# Side-chain changes in a minibinder against a YCII-related domain-containing protein

The target was the YCII-related domain-containing protein of Sphingobacteriales bacterium UPWRP_1.

Target sequence: MLTTNPKINFTHEGTAMAVTPDYINAQIAKMKTYTLLLLKSGPNRGNYTNDELNNLQAGHLKHIFEMKLSGKLSIVGPLLSNGNLRGIGIFNASEEEVTQLMAEDPSVKAGLLTVETHPWLGLPGDALPE

Starting binder: MSEALRRAAENIVYNGAGSVYPDMPNGPEGYEILRRAPEELIEAVGEVYEELIARASGEERELLRAMAELAERILRVQARRARRQ

Co-folded model of the target and the binder:
Amino acid sequence: MLTTNPKINFTHEGTAMAVTPDYINAQIAKMKTYTLLLLKSGPNRGNYTNDELNNLQAGHLKHIFEMKLSGKLSIVGPLLSNGNLRGIGIFNASEEEVTQLMAEDPSVKAGLLTVETHPWLGLPGDALPE
Amino acid sequence: MSEALRRAAENIVYNGAGSVYPDMPNGPEGYEILRRAPEELIEAVGEVYEELIARASGEERELLRAMAELAERILRVQARRARRQ
């Protein structure tokens, strides 16, 4: 016997659908494996001049947006809270390819950031709302 | 600008906005300023970026302007979080 969770009942595009087991099964069937990138603070913060750090940050930002334009990286952004985790990214690419792409990131090369990847199940077409 | 404010602003510009958190190296000084006087810190960060922009040319200047805008937006979120404590 399944009970609905009242907090999960919503309407989309004018249909009065409830969240049913069939709806859930259909959503699960659409899921695809992506790669979750975690960017964490690296060990080499003290090794660079301010001008070098500025150039590395600029290069990192450029690399991020180049990967977005290529279609490999979709959702990306920094964490704005404390801790060692500094940013995340969702890639339509294998963990091996993400590792290769991030190896070219100037901040990763410099040891300012380290890379951790995880396989991640997501729904194709998901986007951040406006 | 005070030495503490300048140090905090430079740390943010060169090591990133996360560098102000209390568990980061040199973070407690910047976090106290962020909590107590966030507009002064945001202004100071902008002044450091303006110094970089003044020395830059072409596409580098435009990228630095974008980086400065991003830093300000991040700092405003961080300031709101800090004041809630």

All structures, and all judgments of whether a change strengthened, weakened or maintained binding, were computed rather than measured.

## The binder's first helix and the far end of its fourth

The E10I variant scored far below the parent sequence, at this stage the starting binder. Glu10, in helix 1, had only grazed target Asn50, yet with isoleucine no reliable complex was predicted. So faint a contact does not explain the loss.

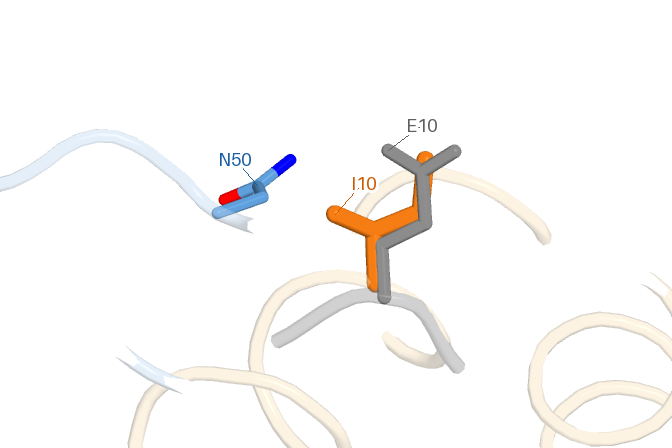
E10I beside target Asn50, with the old side chain in gray, the new one in orange and target residues in blue. These views use one predicted model apiece and draw its polar contacts as dashes; some don't hold up in repeat predictions, and the text doesn't count them.

Y14E also scored far below the parent. Tyr14, in helix 1, had rested against target Asn50, Leu53 and Asn54, with a backbone hydrogen bond to Gln57. Glutamate left the binding mode uncertain, probably because a short, charged side chain cannot cover this patch as a ring does.

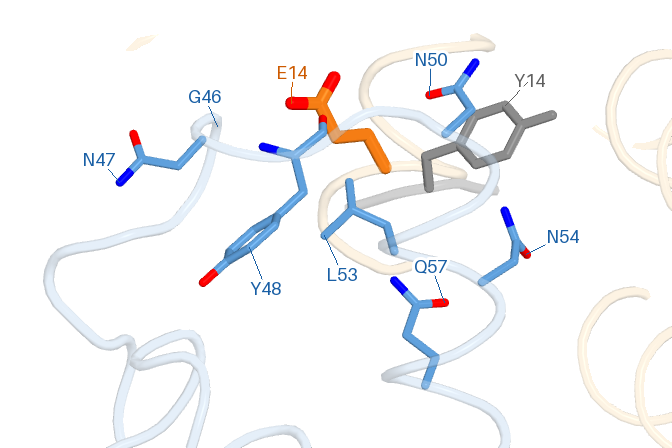
Y14E with target residues including Asn50, Leu53, Asn54 and Gln57.

With R81E, the design fell far below the parent. Arg81, late in helix 4, had lain against Ser81 in a target loop, and the variant could not be placed with confidence. The charge reversal may have been responsible, although no salt bridge had been present.

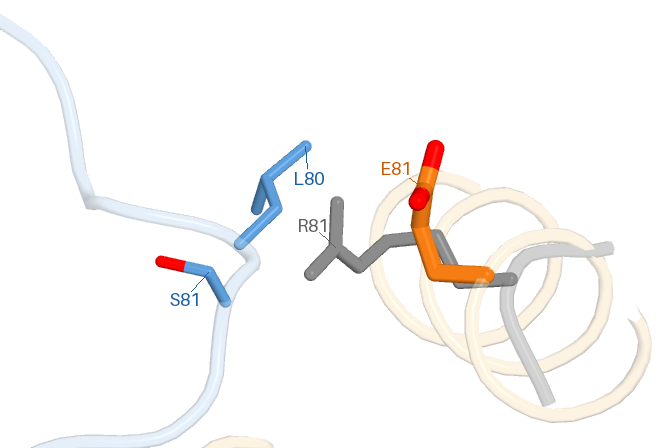
R81E near target Leu80 and Ser81.

Y14R scored far below the parent as well. The tyrosine's packing on the target helix again gave way to an uncertain pose. Since both charges fared badly, the likelier cause was loss of the flat, neutral ring.

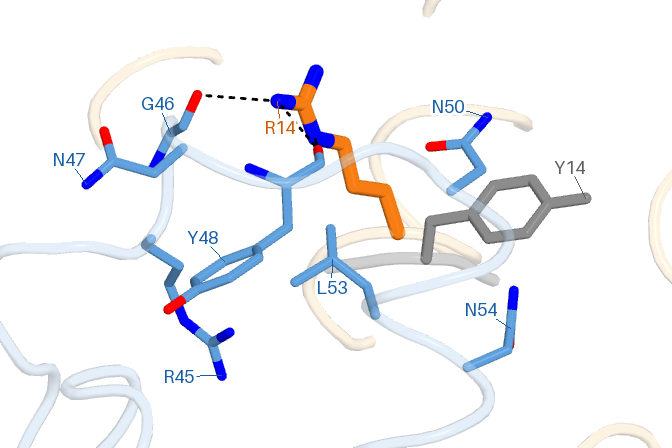
Y14R with target residues including Asn50, Leu53 and Asn54.

## The binder's central helices and the loop after helix 1

E60Q scored above the parent and became the new parent sequence. Glu60, early in helix 4, had made no consistent contact, whereas glutamine lightly touched target Asn54, Asn55 and Ala58. Binder Glu59 also gained a salt bridge to target Lys62. A neutral amide may sit more easily than a carboxylate beside these asparagines, letting the helix settle against the target.

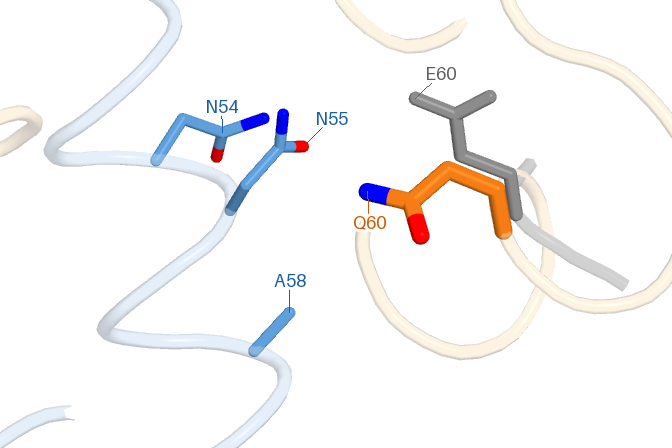
E60Q facing target Asn54, Asn55 and Ala58.

The Y21W variant scored about level with the parent and was not retained. Like tyrosine, tryptophan in this binder loop lay against target Leu80, Ser81 and Asn82, while its hydrogen bond went to the backbone of Ser81 instead of Leu80. Either residue apparently supplied an adequate ring and hydrogen-bond donor.

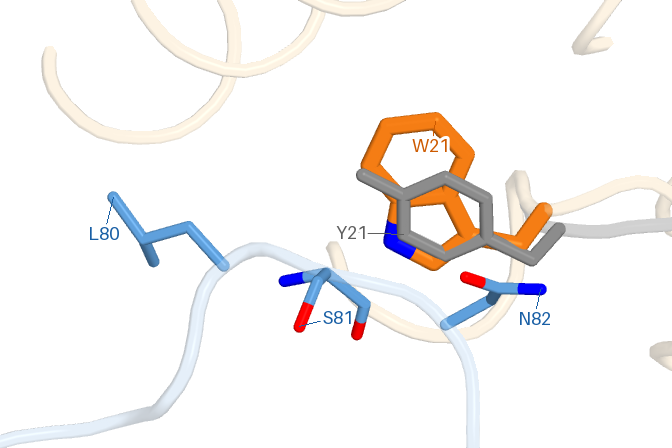
Y21W against target Leu80, Ser81 and Asn82.

L52I came in below the parent. Both side chains at this helix 3 position merely brushed target Asn54, but the backbone hydrogen bond from binder Val13 to target Gln57 disappeared. The different shape of isoleucine may have shifted the packing of the binder's helices.

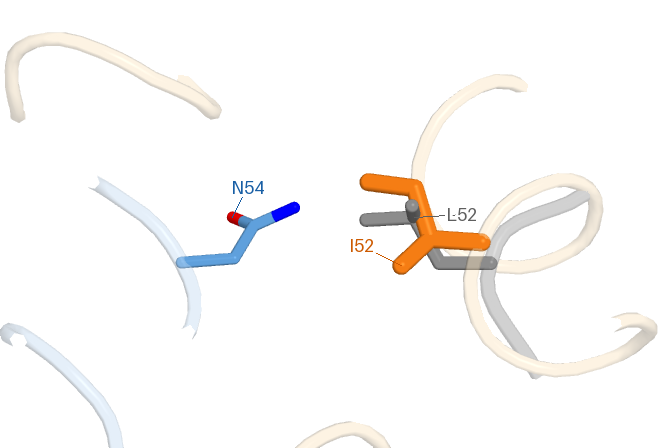
L52I beside target Asn54.

A variant combining Y14F, L52Y, R55K and Q78L scored below the parent. Phe14 preserved the tyrosine's contacts. In helix 3, Tyr52 leaned on target Asp51, and Lys55 kept the arginine's salt bridge to that residue. In helix 4, Leu78 pressed on target Leu80, which glutamine had only skimmed.

Elsewhere, binder Asp23, Leu63 and Leu64 gained contacts with target Asn82, Lys62 and Asn54, respectively, while binder Val13 lost its bond to target Gln57 and binder Arg81 left target Ser81. No single change could be blamed, but the added contacts did not bring stronger predicted binding.

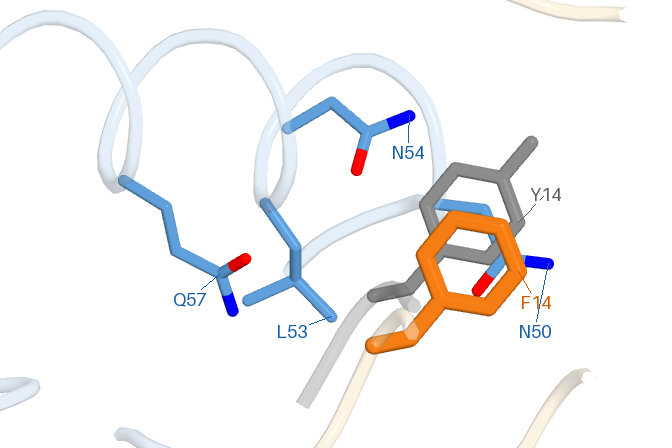
Y14F against target Asn50, Leu53, Asn54 and Gln57.

Y21M scored far below the parent. Tyrosine had covered target Leu80 through Asn82 and bonded to the Leu80 backbone, and methionine yielded no dependable pose. Set beside the tryptophan result, this suggested that a flexible hydrophobic chain could not replace a large ring carrying a donor.

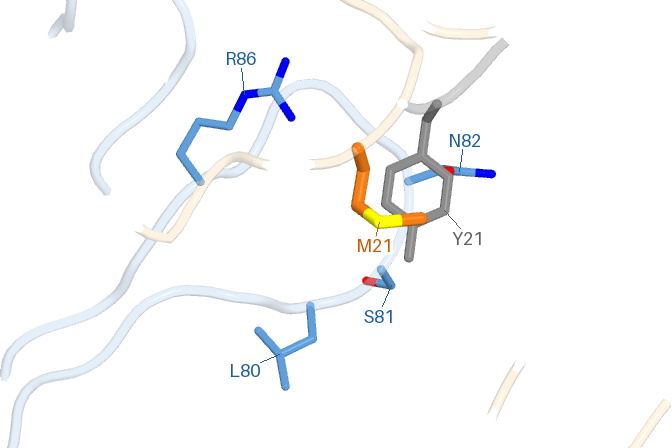
Y21M near target Leu80, Ser81, Asn82 and Arg86.

## The binder's first helix and its surroundings

Together, V13H, Y14N, G16S and M24Y put the design far below the parent. In helix 1, Val13 and Tyr14 had made backbone hydrogen bonds to target Gln57, and Gly16 had just reached it. Met24, in the loop, had grazed target Arg45. No convincing complex remained. Removal of the Tyr14 ring was a plausible cause, though the other changes may have contributed.

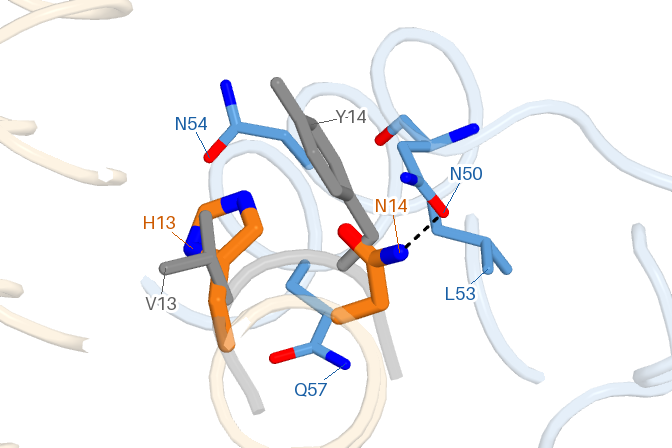
Y14N and V13H with target Asn50, Leu53, Asn54 and Gln57.

The E10P variant scored far below the parent. Glutamate's marginal contact with target Asn50 again gave way to an unresolved pose. Proline disrupts helices and isoleucine is branched close to the backbone, so both may have disturbed helix 1, though the contacts did not establish this.

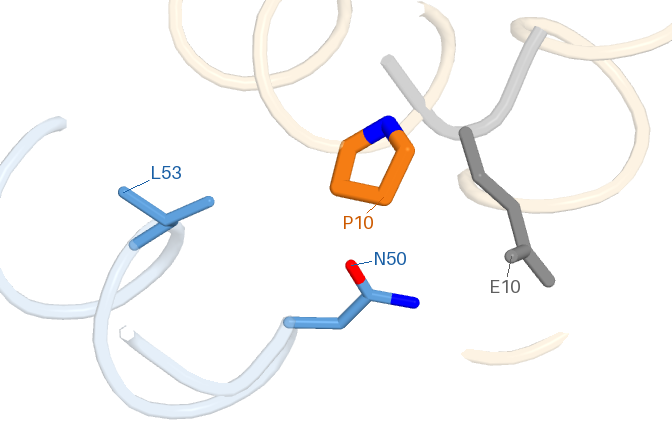
E10P near target Asn50 and Leu53.

## The binder's loop and helices 3 and 4

The combination of S19V, P22E, Y49F and L64T scored far above the parent and replaced it. Positions 19, 22 and 49 had previously had no consistent target contact. In the loop, Val19 now sat against target Leu80, and Glu22 made a backbone hydrogen bond to target Asn82. Phe49, in helix 3, lightly touched target Asn54, and Thr64, in helix 4, hydrogen-bonded to that asparagine where leucine had only brushed it.

Binder Tyr21 moved its hydrogen bond from the backbone of target Leu80 to that of Leu79, and exchanged packing on Asn82 for Arg86. Binder Ala17 met target Gln57, while binder Arg81 left target Ser81. The gain may have come from pairing nonpolar with nonpolar and polar with polar, but this variant could not apportion the credit.

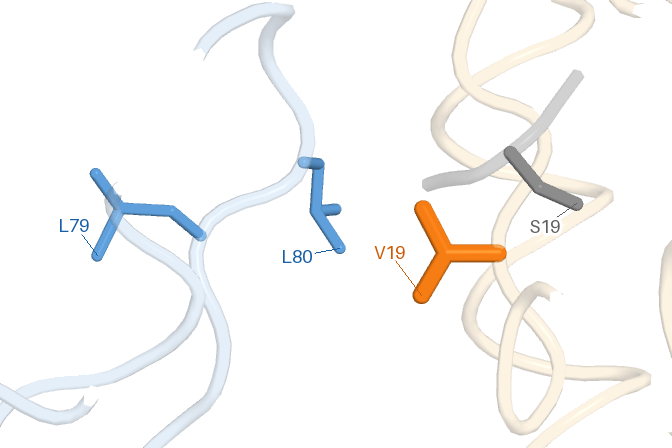
S19V near target Leu79 and Leu80, with the old binder superimposed on the new pose.

Y21H, R55Y, Q60F and A66R together scored far below the new parent. They removed Tyr21's hold on target Leu79, Ser81 and Arg86, Arg55's salt bridge to target Asp51, and Gln60's hydrogen bond to target Asn55, which the parent by then had. Ala66, in helix 4, had scarcely reached target Leu61. The variant had no trustworthy pose, perhaps because several polar anchors were replaced at once.

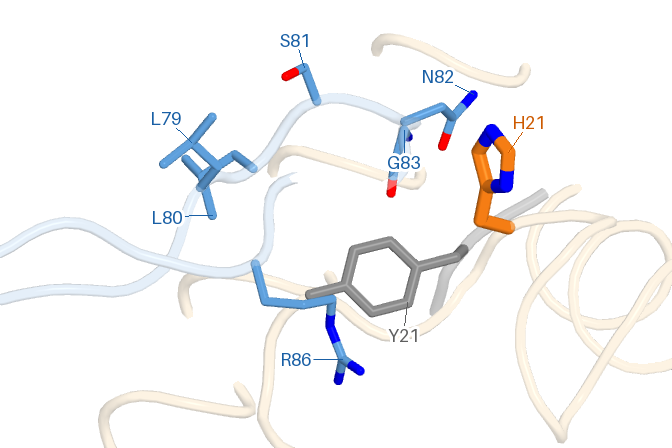
Y21H beside the target loop from Leu79 to Gly83, and Arg86.

M67L scored above the parent and was carried forward. In the middle of helix 4, leucine kept methionine's contacts with target Gln57 and Ala58 and added Leu61. Its branched, less flexible side chain probably fitted this partly hydrophobic helix face more snugly.

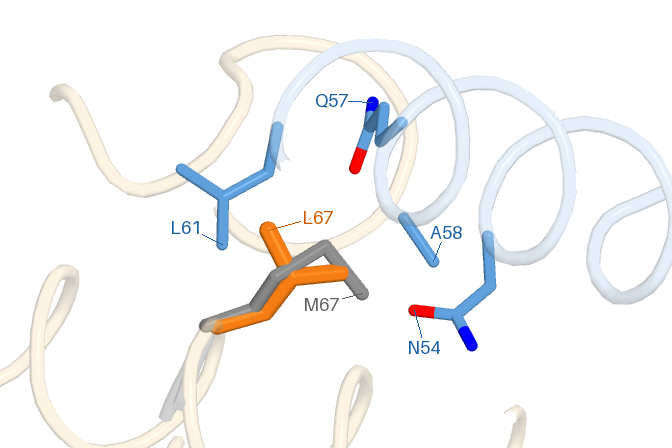
M67L with target Asn54, Gln57, Ala58 and Leu61.

A17Q left the design roughly even with the parent and was not kept. At the start of the binder loop, glutamine lay against target Gln57, which alanine now only grazed. The extra contact may have been offset by the cost of ordering a longer side chain.

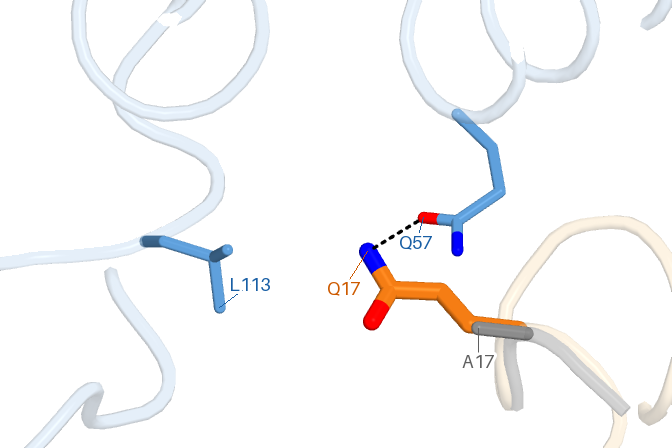
A17Q near target Gln57 and Leu113.

The Q78M variant scored below the parent. By now binder Gln78 both touched target Leu80 and hydrogen-bonded to its backbone, and methionine retained only the packing. Binder Tyr21 traded target Leu79 and Arg86 for Asn82, and binder Val19 left target Leu80, although binder Ile74 reached target Pro78. The glutamine amide probably helped hold the two partners' loops in register.

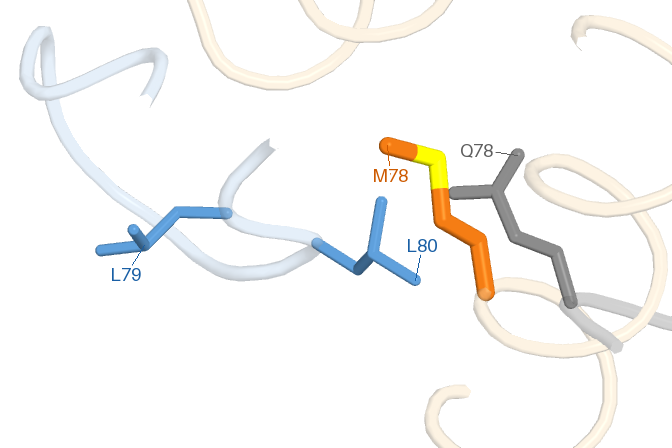
Q78M beside target Leu79 and Leu80.

F49Y, which restored the starting residue, scored below the parent. Either ring made only slight contact with target Asn54. However, binder Val19 lost target Leu80, and binder Glu22 and Asp23 lost their backbone hydrogen bonds to target Asn82. New contacts from binder Asn15 to target Arg45 and from binder Tyr21 to target Asn82 did not compensate. The added hydroxyl seemed to act indirectly, by unsettling the binder loop.

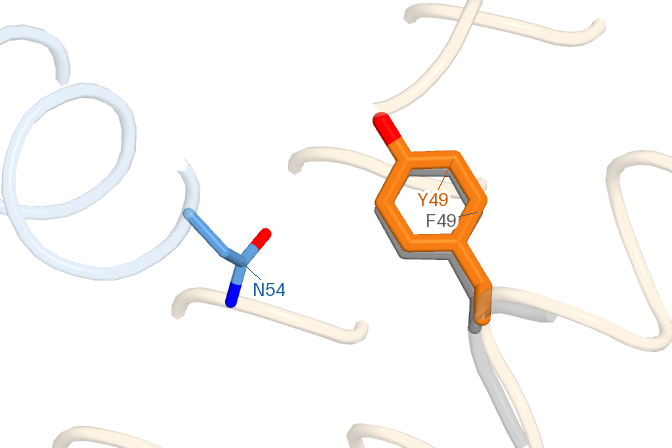
F49Y near target Asn54.

## What the target wants from a binder

The best design carried S19V, P22E, Y49F, E60Q, L64T and M67L. It scored far above the starting binder, and its interface was predicted with confidence.

Final binder: MSEALRRAAENIVYNGAGVVYEDMPNGPEGYEILRRAPEELIEAVGEVFEELIARASGEQRELTRALAELAERILRVQARRARRQ

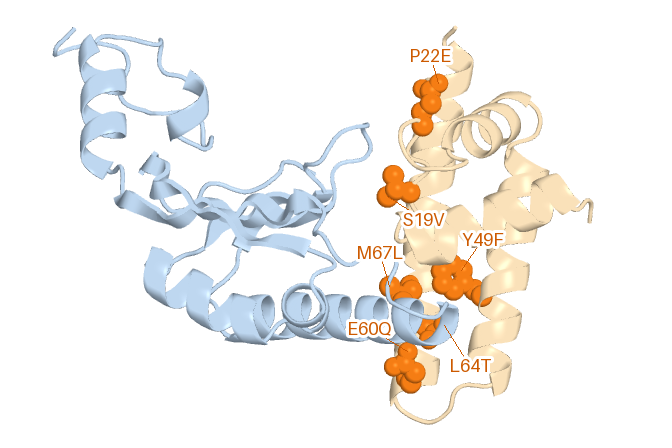
The final complex, with the target in pale blue, the binder in pale orange and the side chains that differ from the start as orange spheres.

Along the target's helical face, the predictions favored an aromatic ring at binder position 14, over Asn50 and Leu53, and leucine at 67, against Gln57, Ala58 and Leu61. Neutral polar side chains suited the target's asparagines, with binder Gln60 bonding to Asn55 and binder Thr64 to Asn54, although Thr64 was never tested alone. Salt bridges flanked this patch, from binder Arg55 to target Asp51 and from binder Glu59 to target Lys62.

At the target loop, the predictions favored tyrosine or tryptophan at binder position 21 and glutamine at 78, both able to hydrogen-bond to the target backbone. Binder Val19, Ile74 and Val77 gave target Leu80 nonpolar partners, and binder Glu22 and Asp23 made backbone bonds to target Asn82.

The predictions disfavored a charge at binder position 14, methionine at 21 or 78, and glutamate at 81. Positions with little target contact also mattered: Glu10 was preferred to isoleucine or proline, Leu52 to isoleucine, and Phe49 to tyrosine.